# Side-chain swaps in a minibinder against an FMN-binding domain-containing protein

The target is an FMN-binding domain-containing protein from Candidatus Kryptonia.

Target sequence: MINLLLLILFLLIQGKKPEQVLSEIYPNAKIEIKNIVISDSQAEKVKELSGVKVETKLITFYIVKVNSKVKAYAYVDIHVVRTHPEVVLYVLNERGEIELIQILSFKEPPEYKADENWLNYLKGKTLGKDLLKLRKDVPNMTGATLTARAITDNARKVIALWKIIFEEGK

Starting binder: SAFKAQLDALISVAKEVPGKDSDLTKAIREEIREIERRGGDPEASAQDLAQIAQFVVNIAKESGNDEALERFIRALQ

The two are predicted to dock like this:
């Protein structure tokens, strides 16, 4: 059984913090944390756009700024794969396209972990005519279908959240 | 129970970090009440609470209240 204490300690104490990872990817960047409470209407629209239910209306994005310009938006997702949590960083460029997906922590056996080549297949994708659906737009990973489904679903969710919060708010 | 203790710890941090009556604190309490109302599977509730915990931690980082975060971390250990 996964408990909240282990997940919180994960975020606070173990592994690399999201800010550290983002600073390695974007040297000399300022990382801003934006905490957003979305409405029920916005949550429903995210589900319409992504096909994925929003678990909570409390949303945090990391905004990456270089020379006062927004270069990226990042989101940290925490989900249970089988019985243990996975922590995944989703990085979108300024146009809402996937720049990077990085696993920050993975507690299941290694054979269930997404490999870098599969994750790179998602790079450049966004929500348009392509829906980022497993087996339609993204090939499945042999032996890691649960992980592939979770990452693909959450990538769609993250892009939809970005659209509602930042694209509409321009 | 361990779930209730974790929930109480999260509520305690949520009150301390953004201030007792901030709009963010009210939003956090409402989300927690929604989880309690669903009365669902403890594992599903733990995942939802982990997302709320991430939100609370990020508010603390944004406010620069490192002492409250350190006390919370020690309390969870």
């Amino acid at each position: 059984m996964i408990n909240l204490l282990l997940l919180i300690l994960f975020l606070l104490i173990q592994g690399k913090k999201p800010e550290q990872v983002l600073s390695e990817i974007y040297p000399n960047a300022k990382i801003e944390i934006k905490n957003i409470v979305i409405s029920d209407s916005q949550a429903e629209k995210v589900k319409e756009l992504s096909g994925v239910k929003v678990e909570t209306k409390l949303i945090t994005f990391y905004i990456v700024k270089v020379n006062s310009k927004v270069k990226a938006y990042a989101y940290v997702d925490i989900h249970v794969v089988r019985t243990h949590p996975e922590v995944v960083l989703y990085v979108l460029n300024e146009r809402g396209e996937i720049e990077l997906i990085q696993i920050l922590s993975f507690k299941e056996p290694p054979e269930y972990k997404a490999d870098e080549n599969w994750l790179n297949y998602l790079k450049g994708k966004t929500l348009g005519k392509d829906l980022l659906k497993l087996r339609k737009d993204v090939p499945n990973m042999t032996g890691a279908t649960l992980t592939a489904r979770a990452i693909t679903d959450n990538a769609r969710k993250v892009i939809a959240l970005w659209k509602i919060i930042f694209e509409e708010g321009k | 129970s361990a779930f209730k203790a974790q929930l109480d710890a999260l509520i305690s941090v949520a009150k301390e970090v953004p201030g007792k009556d901030s709009d963010l604190t009210k939003a956090i309490r409402e989300e927690i009440r929604e989880i309690e109302r669903r009365g669902g599977d403890p594992e599903a509730s733990a995942q939802d609470l982990a997302q709320i915990a991430q939100f609370v931690v990020n508010i603390a980082k944004e406010s620069g209240n490192d002492e409250a975060l350190e006390r919370f971390i020690r309390a969870l250990q």

Every structure shown here, and every gain, loss or tie, is computed rather than measured.

## E43R and I59V

In binder helix 3, Glu43 grazes target Met1, and Ile59 rests on target Asn35. Predicted affinity increases, and this mutant becomes the running best. Arg43 packs on target Val80, perhaps helped by its longer reach, while Val59 keeps the Asn35 contact. Neither swap can be credited alone.

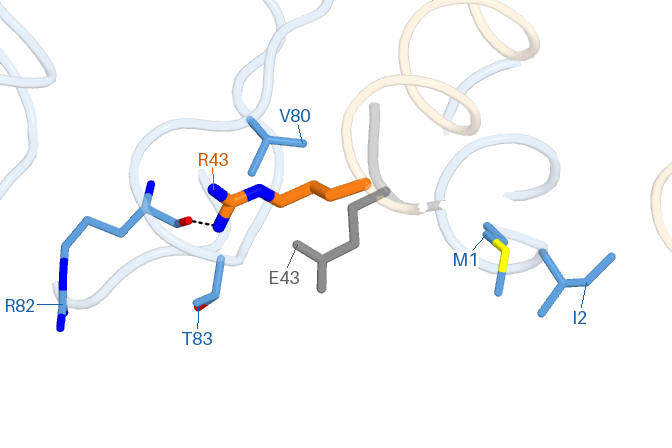
E43R near target Met1 and Val80, with the old side chain gray, the new one orange and target residues blue. Here and below, any dashes link polar atoms that lie close in one sampled model; the discussion ignores those that don't recur across predictions.

## F55Y and L69F

Binder Phe55, in helix 3, lies against target Asn35, Leu58 and Ile59, while Leu69 in helix 4 brushes target Ile13. The calculation disfavors the pair. Tyr55 adds target Ile36, but Phe69 finds no steady partner and binder Val57 leaves target Leu12. The larger side chains may disturb neighboring packing.

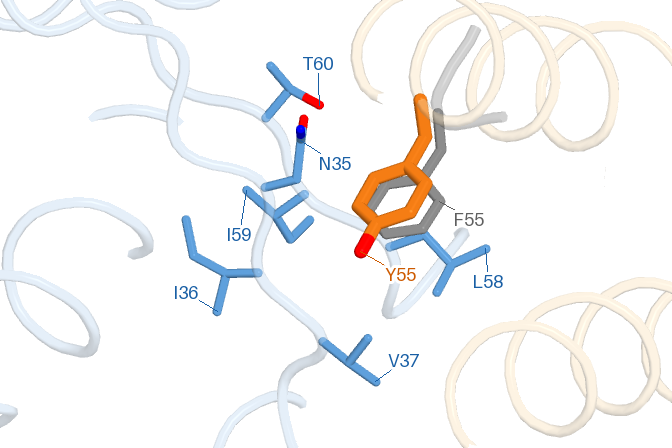
F55Y among target Asn35, Ile36, Leu58 and Ile59.

## L76Y

Leu76, in binder helix 4, packs on target Leu5 and Leu9. Tyrosine is predicted to be harmless but no better, so it is not kept. It meets target Leu6 instead, apparently trading one hydrophobic contact for another.

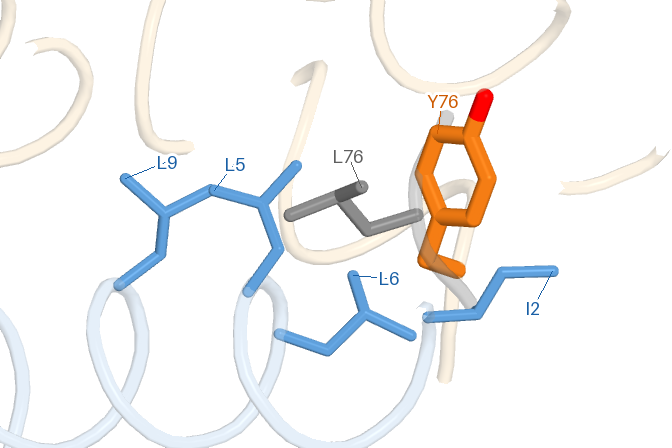
L76Y beside target Leu5, Leu6 and Leu9.

## F3H and R43M

Binder Phe3, in helix 1, has no steady target partner, and Arg43 leans on target Val80. Predicted affinity is essentially unchanged, and the running best stands. His3 is likewise unengaged, while Met43 retains Val80, suggesting that a long side chain matters more here than a positive charge.

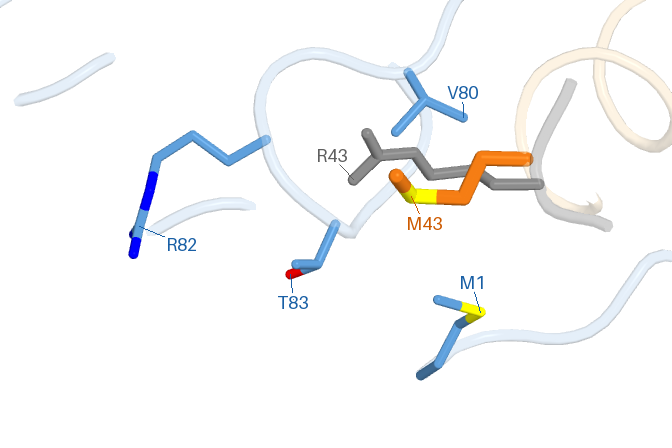
R43M near target Val80 and Arg82.

## F3M and E62H

Binder Phe3 again starts without a steady contact, whereas Glu62 in helix 3 hydrogen-bonds to target Asn35. Together the swaps are predicted to be harmful. Met3 reaches target Met1, but His62 only skims target Ile33. Losing the carboxylate's bond to the Asn35 amide is a plausible cost.

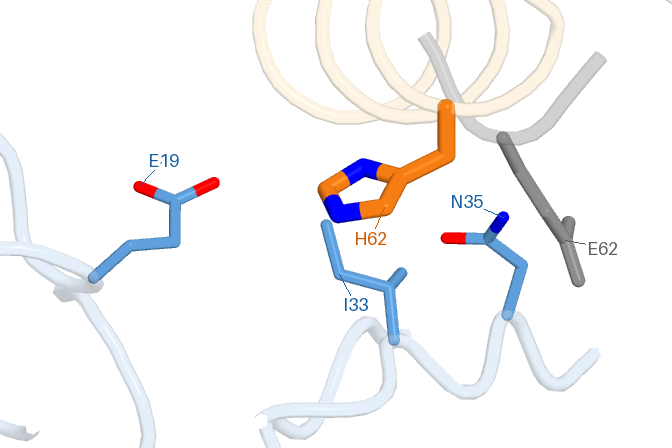
E62H near target Ile33 and Asn35.

## I52F and E62L

In binder helix 3, Ile52 sits on target Leu58, and Glu62 bonds to target Asn35. Predicted affinity decreases sharply. No reliable binding arrangement emerges, so contacts cannot explain the result. Leucine cannot replace the hydrogen bond, and phenylalanine may crowd its site.

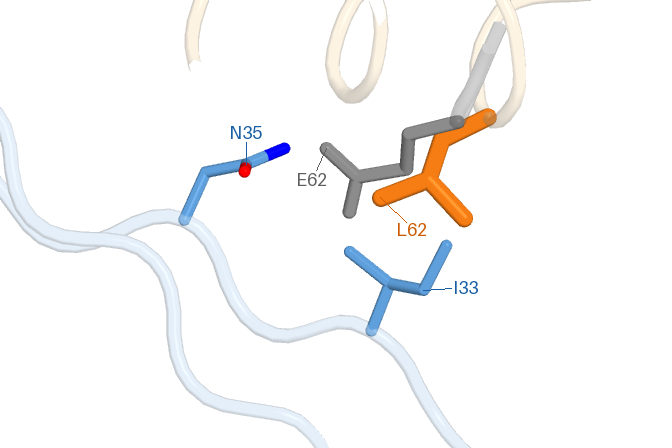
E62L with target Ile33 and Asn35.

## F55Y and F72M

Binder Phe55 contacts target Asn35, Leu58 and Ile59, and Phe72 in helix 4 covers target Leu9. This mutant is inferior by the score. Tyr55 again adds target Ile36, and Met72 retains Leu9, so the contacts show no obvious defect. Both tyrosine mutants fare worse, hinting that the hydroxyl is poorly accommodated, although F55Y is never tested alone.

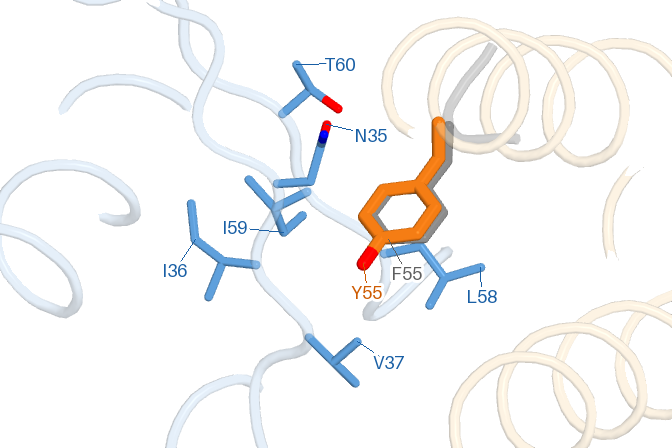
F55Y against target Asn35, Ile36, Leu58 and Ile59.

## L24V and A46Q

Leu24 in binder helix 2 lightly touches target Val37, as Ala46 in helix 3 does target Leu4. The calculation favors this mutant, making it the running best. Val24 has no steady contact, and Gln46 only grazes target Asn3 and Leu4. These faint contacts do not explain the gain.

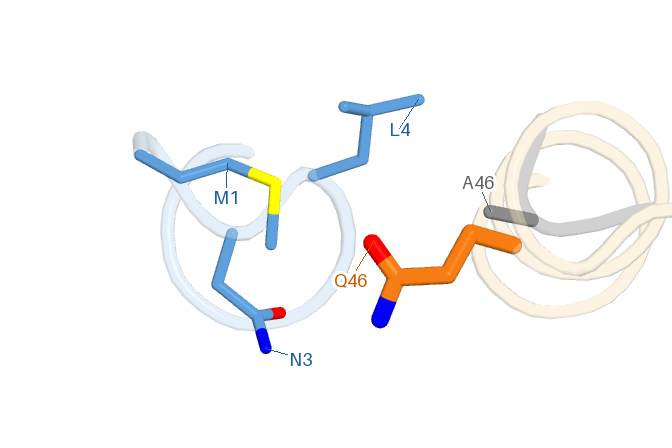
A46Q near target Asn3 and Leu4.

## Q6K and Q46D

Gln6, in binder helix 1, hydrogen-bonds to target Asn3 and packs on Leu5, while binder Gln46 brushes target Asn3 and Leu4. Predicted affinity decreases. Lys6 keeps Leu5 but loses the bond, and Asp46 skims only Leu4. Both give up Asn3, which may prefer neutral amides as partners.

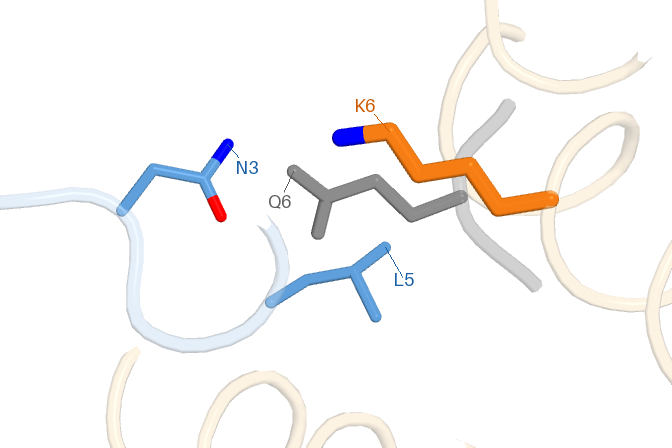
Q6K beside target Asn3 and Leu5.

## Q46N

Here only binder Gln46, in light contact with target Asn3 and Leu4, is changed. Shortening it is predicted to be harmful. Asn46 packs on target Met1 instead, and binder Gln6 loses its bond to Asn3. Since the amide is retained, glutamine's extra length probably matters.

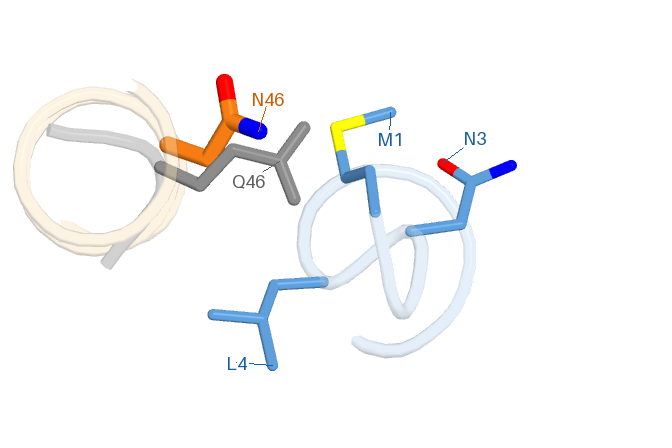
Q46N near target Met1, Asn3 and Leu4.

## F55M and Q77W

Binder Phe55 now spans target Asn35, Ile36, Leu58 and Ile59, while Gln77, at the binder's end, has no steady partner. The calculation strongly disfavors the mutant and cannot place it confidently. Flexible methionine may be a poor substitute for a broad, rigid ring, though tryptophan could also be responsible.

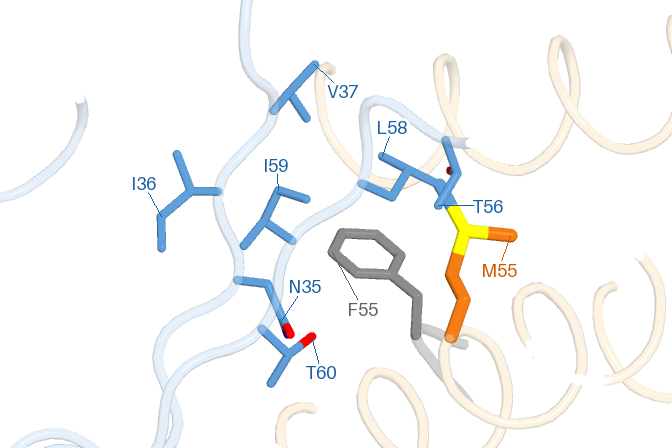
F55M among target Asn35, Ile36, Leu58 and Ile59.

## Q54E and F72Y

Gln54, in binder helix 3, packs on target Ile8 and Leu12 and hydrogen-bonds to the Val76 backbone, while binder Phe72 rests on target Leu9. The result is inferior by the score. Glu54 packs on target Leu12, Val76 and Ile78 without the bond, and Tyr72 only grazes Leu9. Glutamate lacks the amide's hydrogen-bond donor and brings charge into hydrophobic surroundings, and either could be costly.

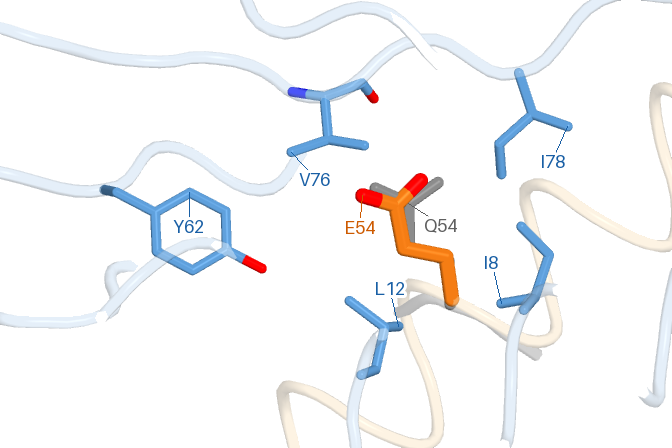
Q54E with target Ile8, Leu12, Val76 and Ile78.

## Q54T and K61L

Binder Gln54 starts with the same contacts. Lys61, further along helix 3, forms a salt bridge with target Glu19, bonds to the Leu12 backbone, and packs on Leu12 and Ile33. These swaps are predicted to be very harmful. Thr54 merely brushes target Ile8 and Ile78, and Leu61 skims Leu12 and Ile33. The replacements probably lack the reach and polar groups these sites need.

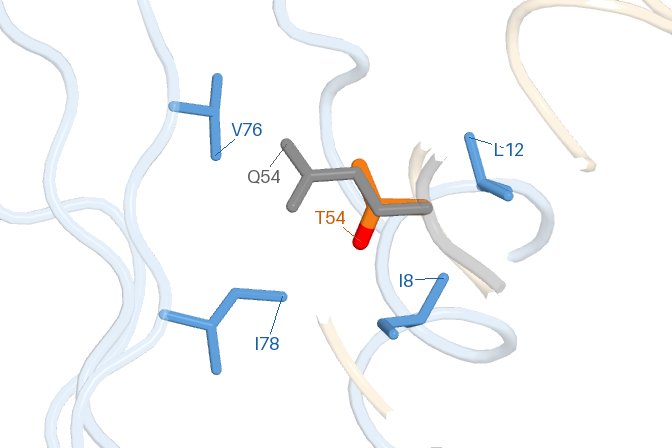
Q54T near target Ile8, Leu12, Val76 and Ile78.

## A27G

Ala27, in binder helix 2, packs on target Val37. Removing its methyl group is predicted to be helpful, and the mutant becomes the running best. Gly27 just touches target Val37 and Leu58, but binder Phe55 gains Val37, Gln46 settles on target Leu4, and Gln47 bonds to the target's Ile78 backbone. The freed space may let helix 3 seat better, outweighing glycine's usual cost in a helix.

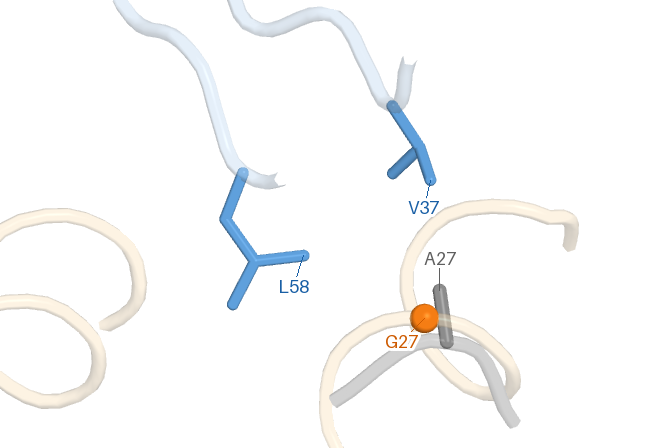
A27G beside target Val37 and Leu58.

## Q47L

Gln47, in binder helix 3, packs on target Leu4 and His79 and hydrogen-bonds to the Ile78 backbone. With leucine, predicted affinity decreases greatly. Leu47 packs on Leu4 and Ile78 but cannot form the bond, and binder Gln6 and Gln46 lose their hold on target Asn3 and Leu4, respectively. The amide probably anchors this end of the helix.

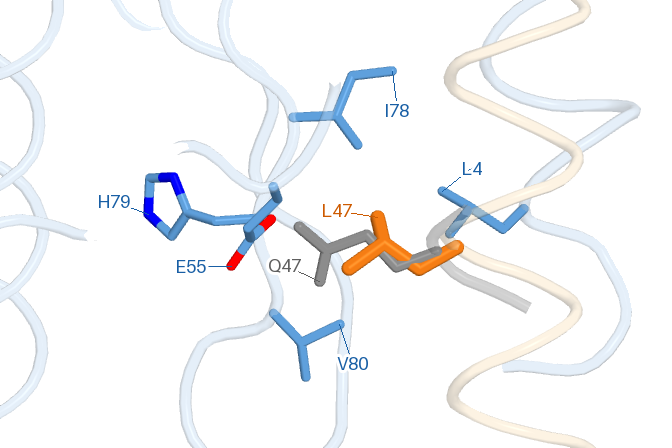
Q47L among target Leu4, Ile78 and His79.

## What the target wants from a binder

The best design carries L24V, A27G, E43R, A46Q and I59V. It is far superior to the start by the score, and its interface is predicted with confidence.

Final binder: SAFKAQLDALISVAKEVPGKDSDVTKGIREEIREIERRGGDPRASQQDLAQIAQFVVNVAKESGNDEALERFIRALQ

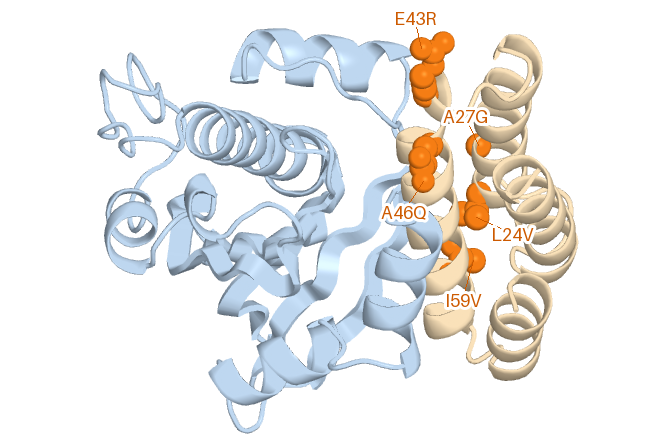
The final complex, with the target pale blue, the binder pale orange and the changed side chains as orange spheres.

The predictions favor an interface centered on binder helix 3 that combines hydrophobic packing with well-placed polar groups. Binder Phe55 covers target Asn35, Ile36, Val37, Leu58 and Ile59, with Ile52 also on Leu58 and Gly27 apparently leaving room. Nonpolar binder Val57, Leu69, Phe72, Ile73 and Leu76 cover the hydrophobic face of the target helix from Leu5 to Ile13.

The favored polar side chains are long. Binder Gln47 and Gln54 bond to the target backbone at Ile78 and Val76, Gln6 to target Asn3, and Glu62 to target Asn35, while Lys61 pairs with target Glu19 and Gln46 reaches target Leu4. Binder Glu31 and Asn58 add bonds to target Thr56 and Tyr62, respectively, but are never varied.

Binder positions 3, 43 and 76 appear to tolerate some change. The predictions argue against shortening Gln46 or making Gln47 hydrophobic. They also discourage replacing Phe55 or the polar groups at binder positions 6, 54, 61 and 62, although that evidence comes only from paired swaps.